# Tuning a minibinder against a DUF922 protein from Dokdonia

The target is a DUF922 domain-containing protein from Dokdonia, and the sequence used here may be a single domain of it.

Target sequence: MLRLVYILCSVALMATADAPERFAWSETRALQWSDFKGSPGTLDGWAASSSTGMSQGYASNGQGFLDKNSITVTAHFYPEYSWVRHKEKTKHLLAHEQTHFDITEVYARKLQARIAAYNFTENGLEEIKAIYQEVEQERIATQKLFDKESNHSIDHMKEVQWELRVARWLDGNFEE

The starting minibinder, 71 residues long: MKKFLLGFFDSFGGTYELDVKTDNEEAEKFIDEFIALFKKDGDITRKDLYKVKDTLADYVDSEDLKITFKN

The site centered on a target strand running from Ser51 to Ser60, which paired with the binder's first strand. Beside it lay a target helix bearing Leu125, Lys129, Tyr132 and Glu136, and a loop bearing Arg22. Every structure here was modeled, and every binding outcome is a prediction from those models rather than a measurement.

## Round 1: L6I

Leu6, in the binder's first strand, rested against the target's Ala59. Swapping it for isoleucine was predicted to improve binding, and the variant became the current lead.

Ile6 only grazed the target's Tyr58 and Ala59, so contacts did not explain the gain. Isoleucine branches at its beta carbon, a shape that favors strands, and may have steadied this one.

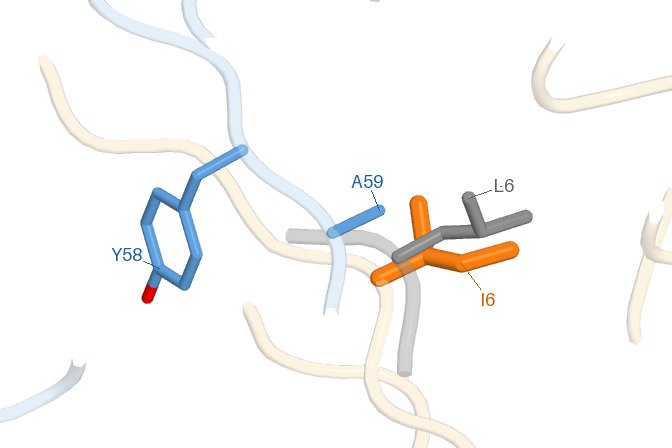
L6I near the target's Tyr58 and Ala59, with the old side chain gray, the new one orange and target residues blue. Each close-up shows one of several predicted models, with close polar atoms joined by dashes; the description keeps to bonds found in a majority of the models.

## Round 2: G7M/F12T

The binder's Gly7 paired backbone to backbone with the target's Tyr58, while Phe12, in the loop after the first strand, nestled against the target's Ser51, Thr52, Tyr78 and Tyr81. Together, the swaps were predicted to be severely damaging.

No reliable bound arrangement emerged. Methionine may have crowded the paired strands, or threonine may have been too small to replace the ring.

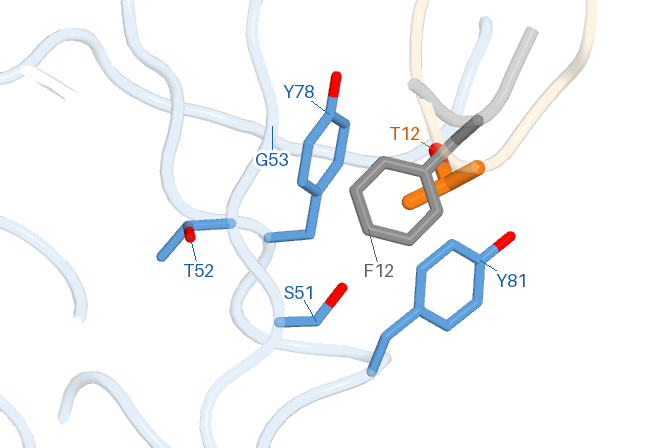
F12T with the target's Ser51, Thr52, Gly53, Tyr78 and Tyr81.

## Round 3: E17I

Glu17, on the binder's second strand, hydrogen-bonded to the target's Tyr58 and formed a salt bridge with its Lys129. Isoleucine here was predicted to diminish binding sharply.

Ile17 merely brushed Tyr58. A hydrocarbon side chain can neither accept a hydrogen bond nor offset lysine's charge, which probably accounted for the loss.

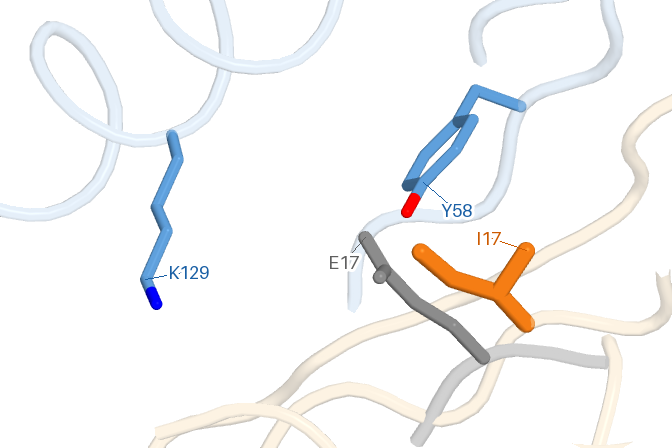
E17I beside the target's Tyr58 and Lys129.

## Round 4: K2R

Near the binder's N-terminus, Lys2 leaned on the target's loop residue Gly62. The arginine variant underperformed in silico.

Arg2 hardly reached Gly62, and the binder's Lys3 lost its backbone bond to the target's Gly64. The charge was unchanged, so arginine's broader tip may have fitted less well.

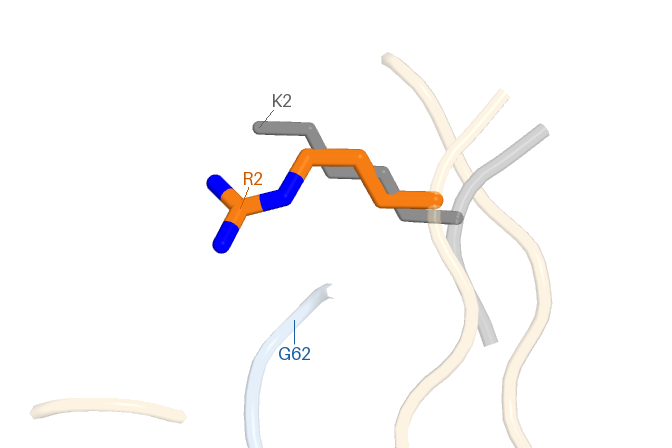
K2R next to the target's Gly62.

## Round 5: G7W/F12Y

This round returned to the binder's Gly7, paired with the target's Tyr58, and Phe12, seated by the target's Tyr78 and Tyr81. The combination was predicted to impair binding heavily.

Again the binder found no convincing placement. Tyrosine adds only a hydroxyl, making tryptophan's bulk the likelier culprit, but neither swap was tested alone.

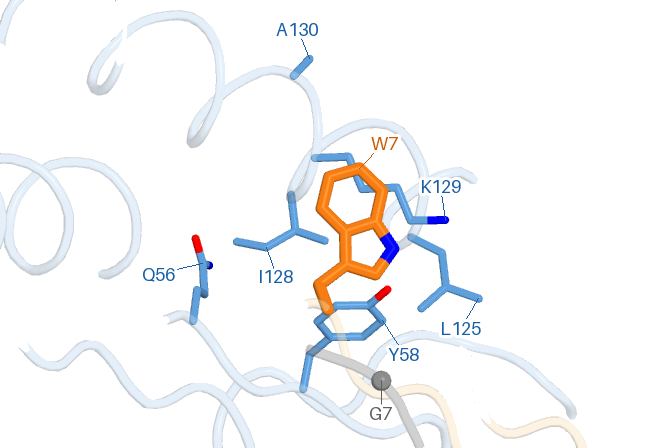
G7W laid onto the earlier design's pose, among the target's Gln56, Tyr58, Leu125, Ile128, Lys129 and Ala130.

## Round 6: D43S

Asp43, in the loop after the binder's first helix, made a salt bridge with the target's Arg22 and a hydrogen bond with its His76. Serine was predicted to be damaging.

Ser43 still hydrogen-bonded to Arg22, but the charge pairing and the His76 bond disappeared, as did backbone bonds from the binder's Gly42 and Ile44. The carboxylate seemed to anchor the whole loop.

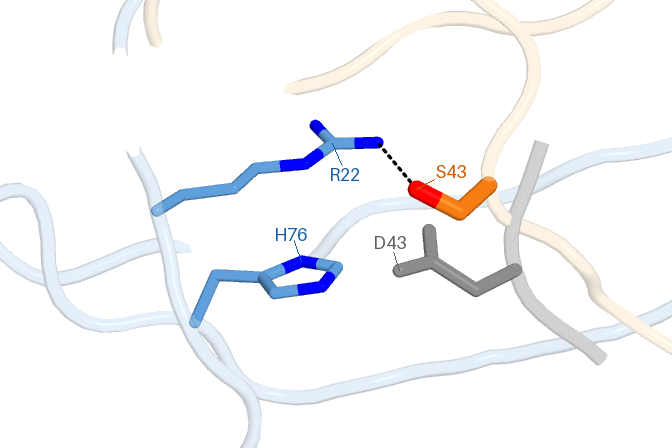
D43S with the target's Arg22 and His76.

## Round 7: F4K

Phe4, early in the binder's first strand, lay against the target's Gly62. A lysine in its place was predicted to impair binding.

Lys4 only skimmed the target's Ser60, and the binder's Lys3 lost its backbone pairing with the target's Gly62 and Gly64. A flat ring may support this end of the strand better than a flexible, charged chain.

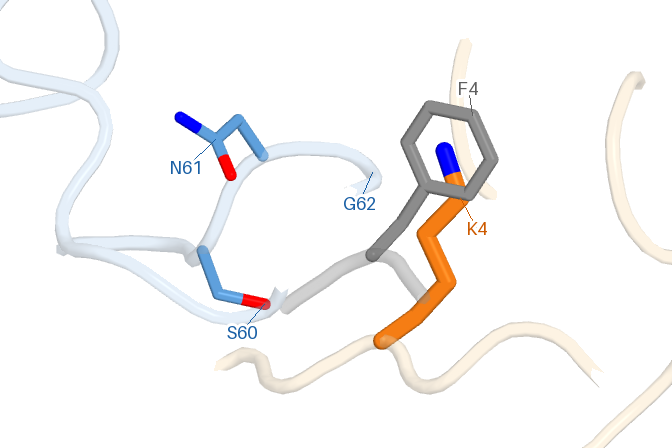
F4K near the target's Ser60, Asn61 and Gly62.

## Round 8: L5I/F8A

The binder's Leu5 touched the target's Tyr58 and Leu125 and bonded through its backbone to Ser60. Phe8, along the same strand, had only glancing contact with the target's Gln56, Gly57 and Tyr58. The double swap outperformed in silico and became the current lead.

Ile5 kept Ser60 and Leu125 but let go of Tyr58, while Ala8 stayed peripheral. The binder's Lys3 and Phe4 also settled against the target's Gly64 and Asn61. This round alone could not apportion the credit.

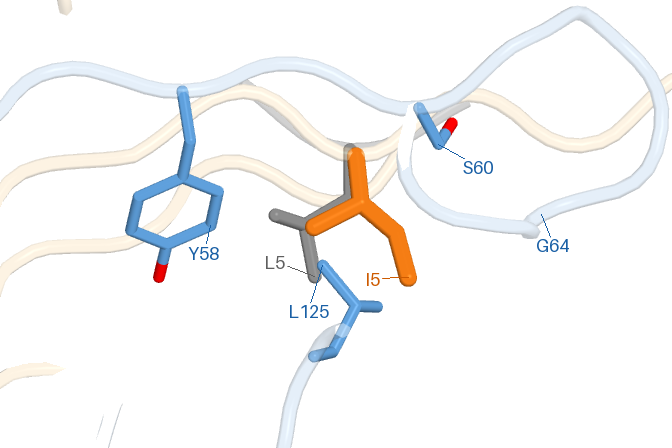
L5I with the target's Tyr58, Ser60, Gly64 and Leu125.

## Round 9: A8S

The binder's Ala8 sat at the fringe of the target's Gln56, Gly57 and Tyr58. Serine was predicted to be advantageous and was carried forward.

Ser8 made little contact either. The binder's Asp10 gained packing on the target's Tyr78, while Phe9 lost several contacts, leaving no clear explanation.

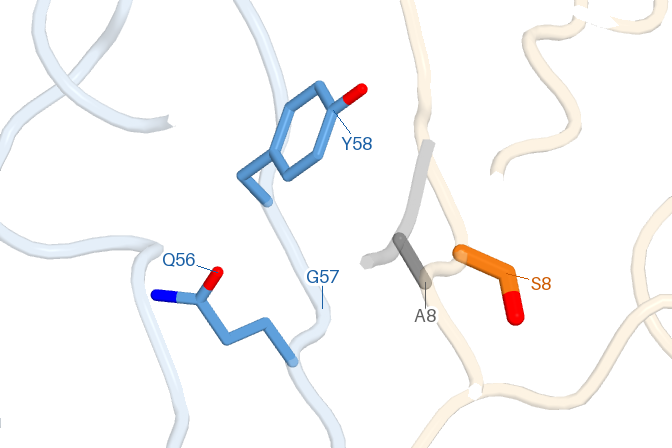
A8S beside the target's Gln56, Gly57 and Tyr58.

## Round 10: S8A/S11D

The binder's Ser8 lightly touched the target's Gln56 and Tyr58. Ser11, in the following loop, sat against the target's Gly53 and hydrogen-bonded to the Met54 backbone and to Tyr132. This pair of swaps underperformed by a wide margin in silico.

Ala8 remained marginal. Asp11 kept the Tyr132 bond but lost Met54 and brought a negative charge close to the target's Glu136. Repulsion was plausible, though undoing the previous gain could also have contributed.

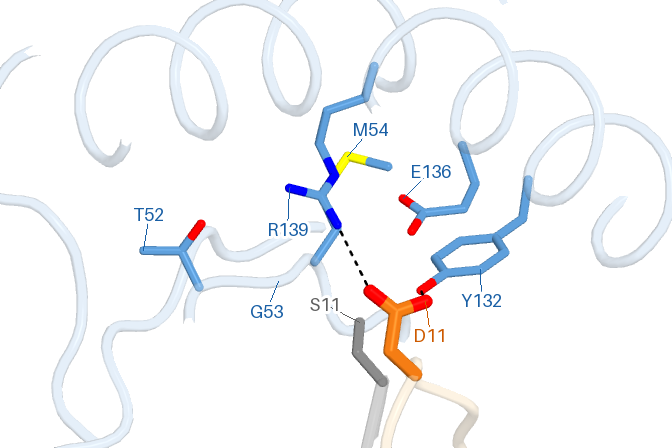
S11D with the target's Thr52, Gly53, Met54, Tyr132, Glu136 and Arg139.

## Round 11: S11D

Here only the binder's Ser11 changed, with its links to the target's Gly53, Met54 and Tyr132. Aspartate alone was predicted to be strongly damaging.

The same unfavorable approach to Glu136 appeared, and the binder's Phe12 again slipped off the target's Ser51. This swap was therefore sufficient for a large loss, probably because the spot needs a small, uncharged hydrogen-bond donor.

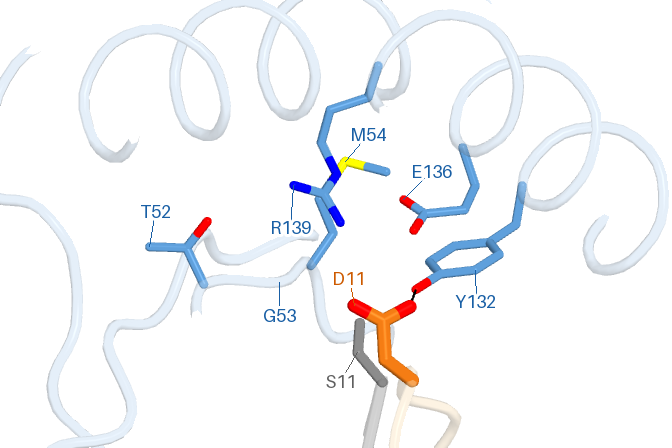
S11D alone, near the target's Met54, Tyr132, Glu136 and Arg139.

## Round 12: F12P

The ring of the binder's Phe12 lay against the target's Ser51, Tyr78 and Tyr81. Proline was predicted to diminish binding greatly.

Pro12 made no lasting contact, and the neighboring Ser11 lost its bond to the target's Met54. Proline likely both vacated the aromatic patch and constrained the loop.

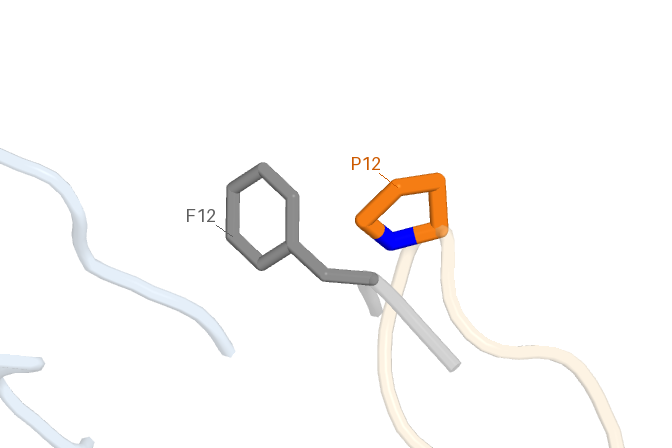
F12P, with the old binder laid onto the new pose and no target residue close enough to draw.

## Round 13: G13E

Gly13, at the start of the binder's second strand, had no persistent contact with the target. Glutamate was predicted to be tolerated, with no real change, so the current lead kept glycine.

Glu13 reached the target's Pro20 and formed a salt bridge with Arg22. That arginine already had acidic partners in the binder, so another may have added little.

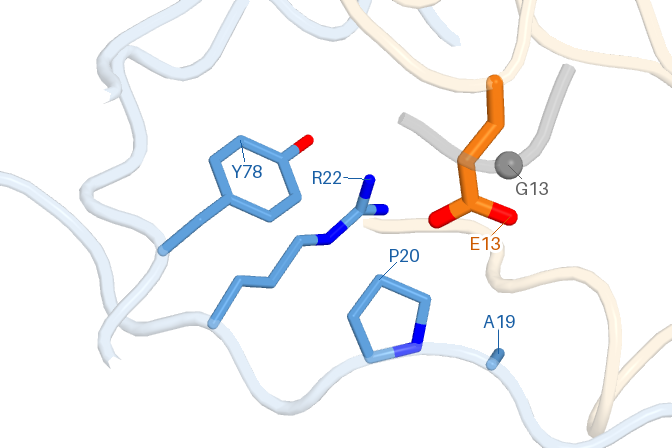
G13E with the target's Ala19, Pro20, Arg22 and Tyr78.

## Round 14: I5L

The binder's Ile5 bonded through its backbone to the target's Ser60 and touched Leu125. Restoring the original leucine was predicted to impair binding severely.

Leu5 regained the target's Tyr58, but the binder's Lys3 and Phe4 lost the packing they had acquired in round 8. This suggested that L5I had mattered in that round, perhaps because beta branching held the strand in a better shape.

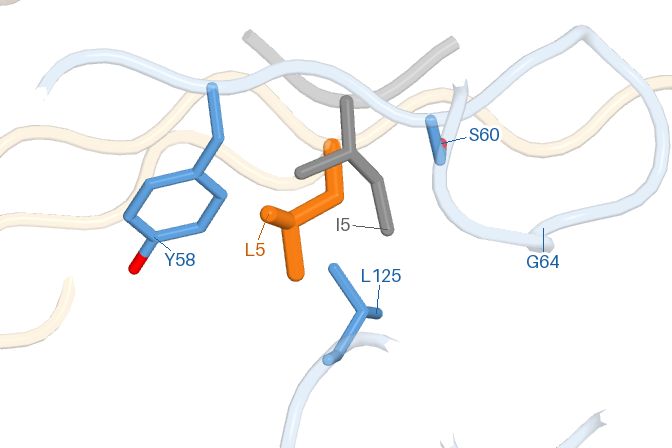
I5L with the target's Tyr58, Ser60, Gly64 and Leu125.

## Round 15: I35M

Ile35, on the binder's first helix, pressed against the target's Ala59. The methionine variant underperformed badly in silico.

Met35 still touched Ala59, but the binder's nearby Phe38 came away from the target's Tyr58 and Ala59. The longer side chain may have disturbed how the helix sat over the strand.

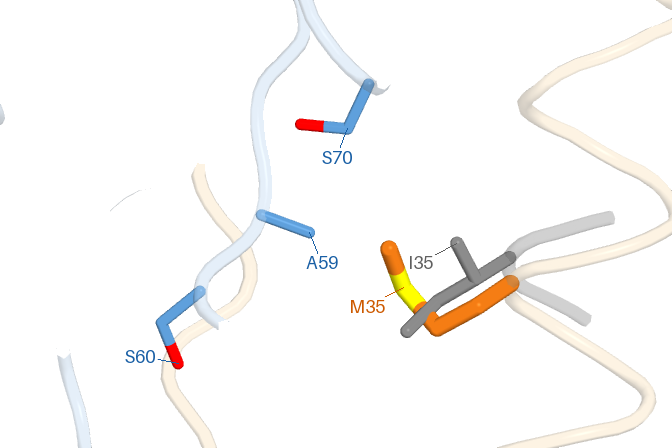
I35M near the target's Ala59, Ser60 and Ser70.

## Round 16: F9S

The binder's Phe9 paired through its backbone with the target's Gln56 and rested on Tyr132. Serine was predicted to boost binding, and this variant became the current lead.

Ser9 preserved both interactions, and the binder's Ser11 gained backbone bonds to the target's Met54 and Tyr132 while losing its side-chain bond to the latter. Removing the ring may have let the loop settle, although the same new bonds had appeared in round 14 and could not be the whole story.

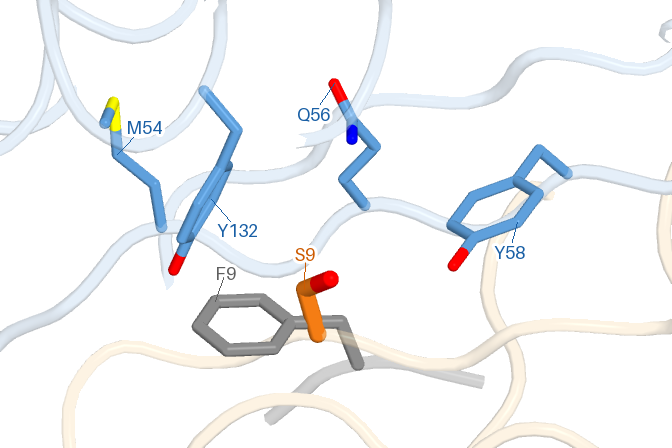
F9S with the target's Met54, Gln56, Tyr58 and Tyr132.

## Round 17: I5T

The binder's Ile5 still contacted the target's Ser60 and Leu125. Threonine was predicted to be tolerated, performing about equally, and isoleucine stayed.

Thr5 reproduced those contacts. Threonine is more polar than isoleucine but shares the beta branch that leucine lacks, suggesting that shape mattered more than greasiness.

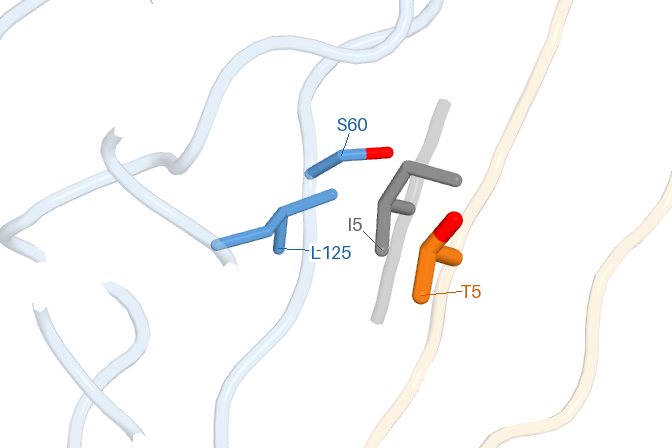
I5T beside the target's Ser60 and Leu125.

## What this target wants

The best design came from round 16 and carried L5I/L6I/F8S/F9S relative to the start. It far outperformed the starting binder in silico, with a confidently modeled interface.

Final sequence: MKKFIIGSSDSFGGTYELDVKTDNEEAEKFIDEFIALFKKDGDITRKDLYKVKDTLADYVDSEDLKITFKN

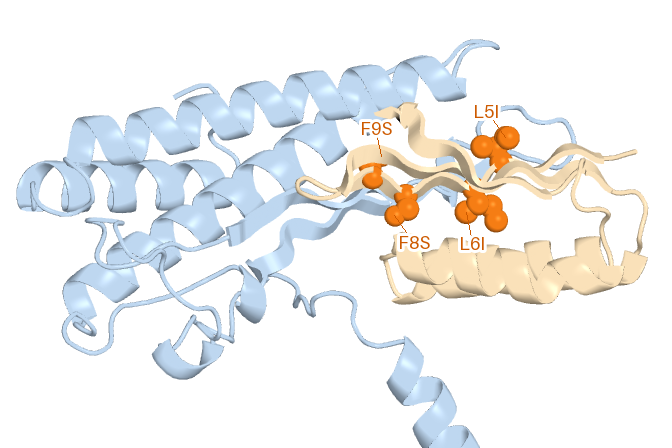
The whole final complex, with the target pale blue, the binder pale orange and side chains that differ from the start as orange spheres.

The predictions favor a binder strand whose backbone pairs with the target's Gln56, Tyr58 and Ser60. Along it, they favor Lys2 and Phe4, beta-branched residues at positions 5 and 6, and serines at 8 and 9. Gly7 looks safest left alone, although it was only changed alongside Phe12.

Beyond that strand, the models favor a small, neutral Ser11 by the target's Met54 and Glu136, and the Phe12 ring against its Tyr78 and Tyr81. They also favor the binder's Glu17 facing Lys129, Asp43 facing Arg22, and compact Ile35 over Ala59.

They argue against a negative charge at binder position 11, proline at 12, leucine at 5, methionine at 35, and removing the acid at 17 or 43.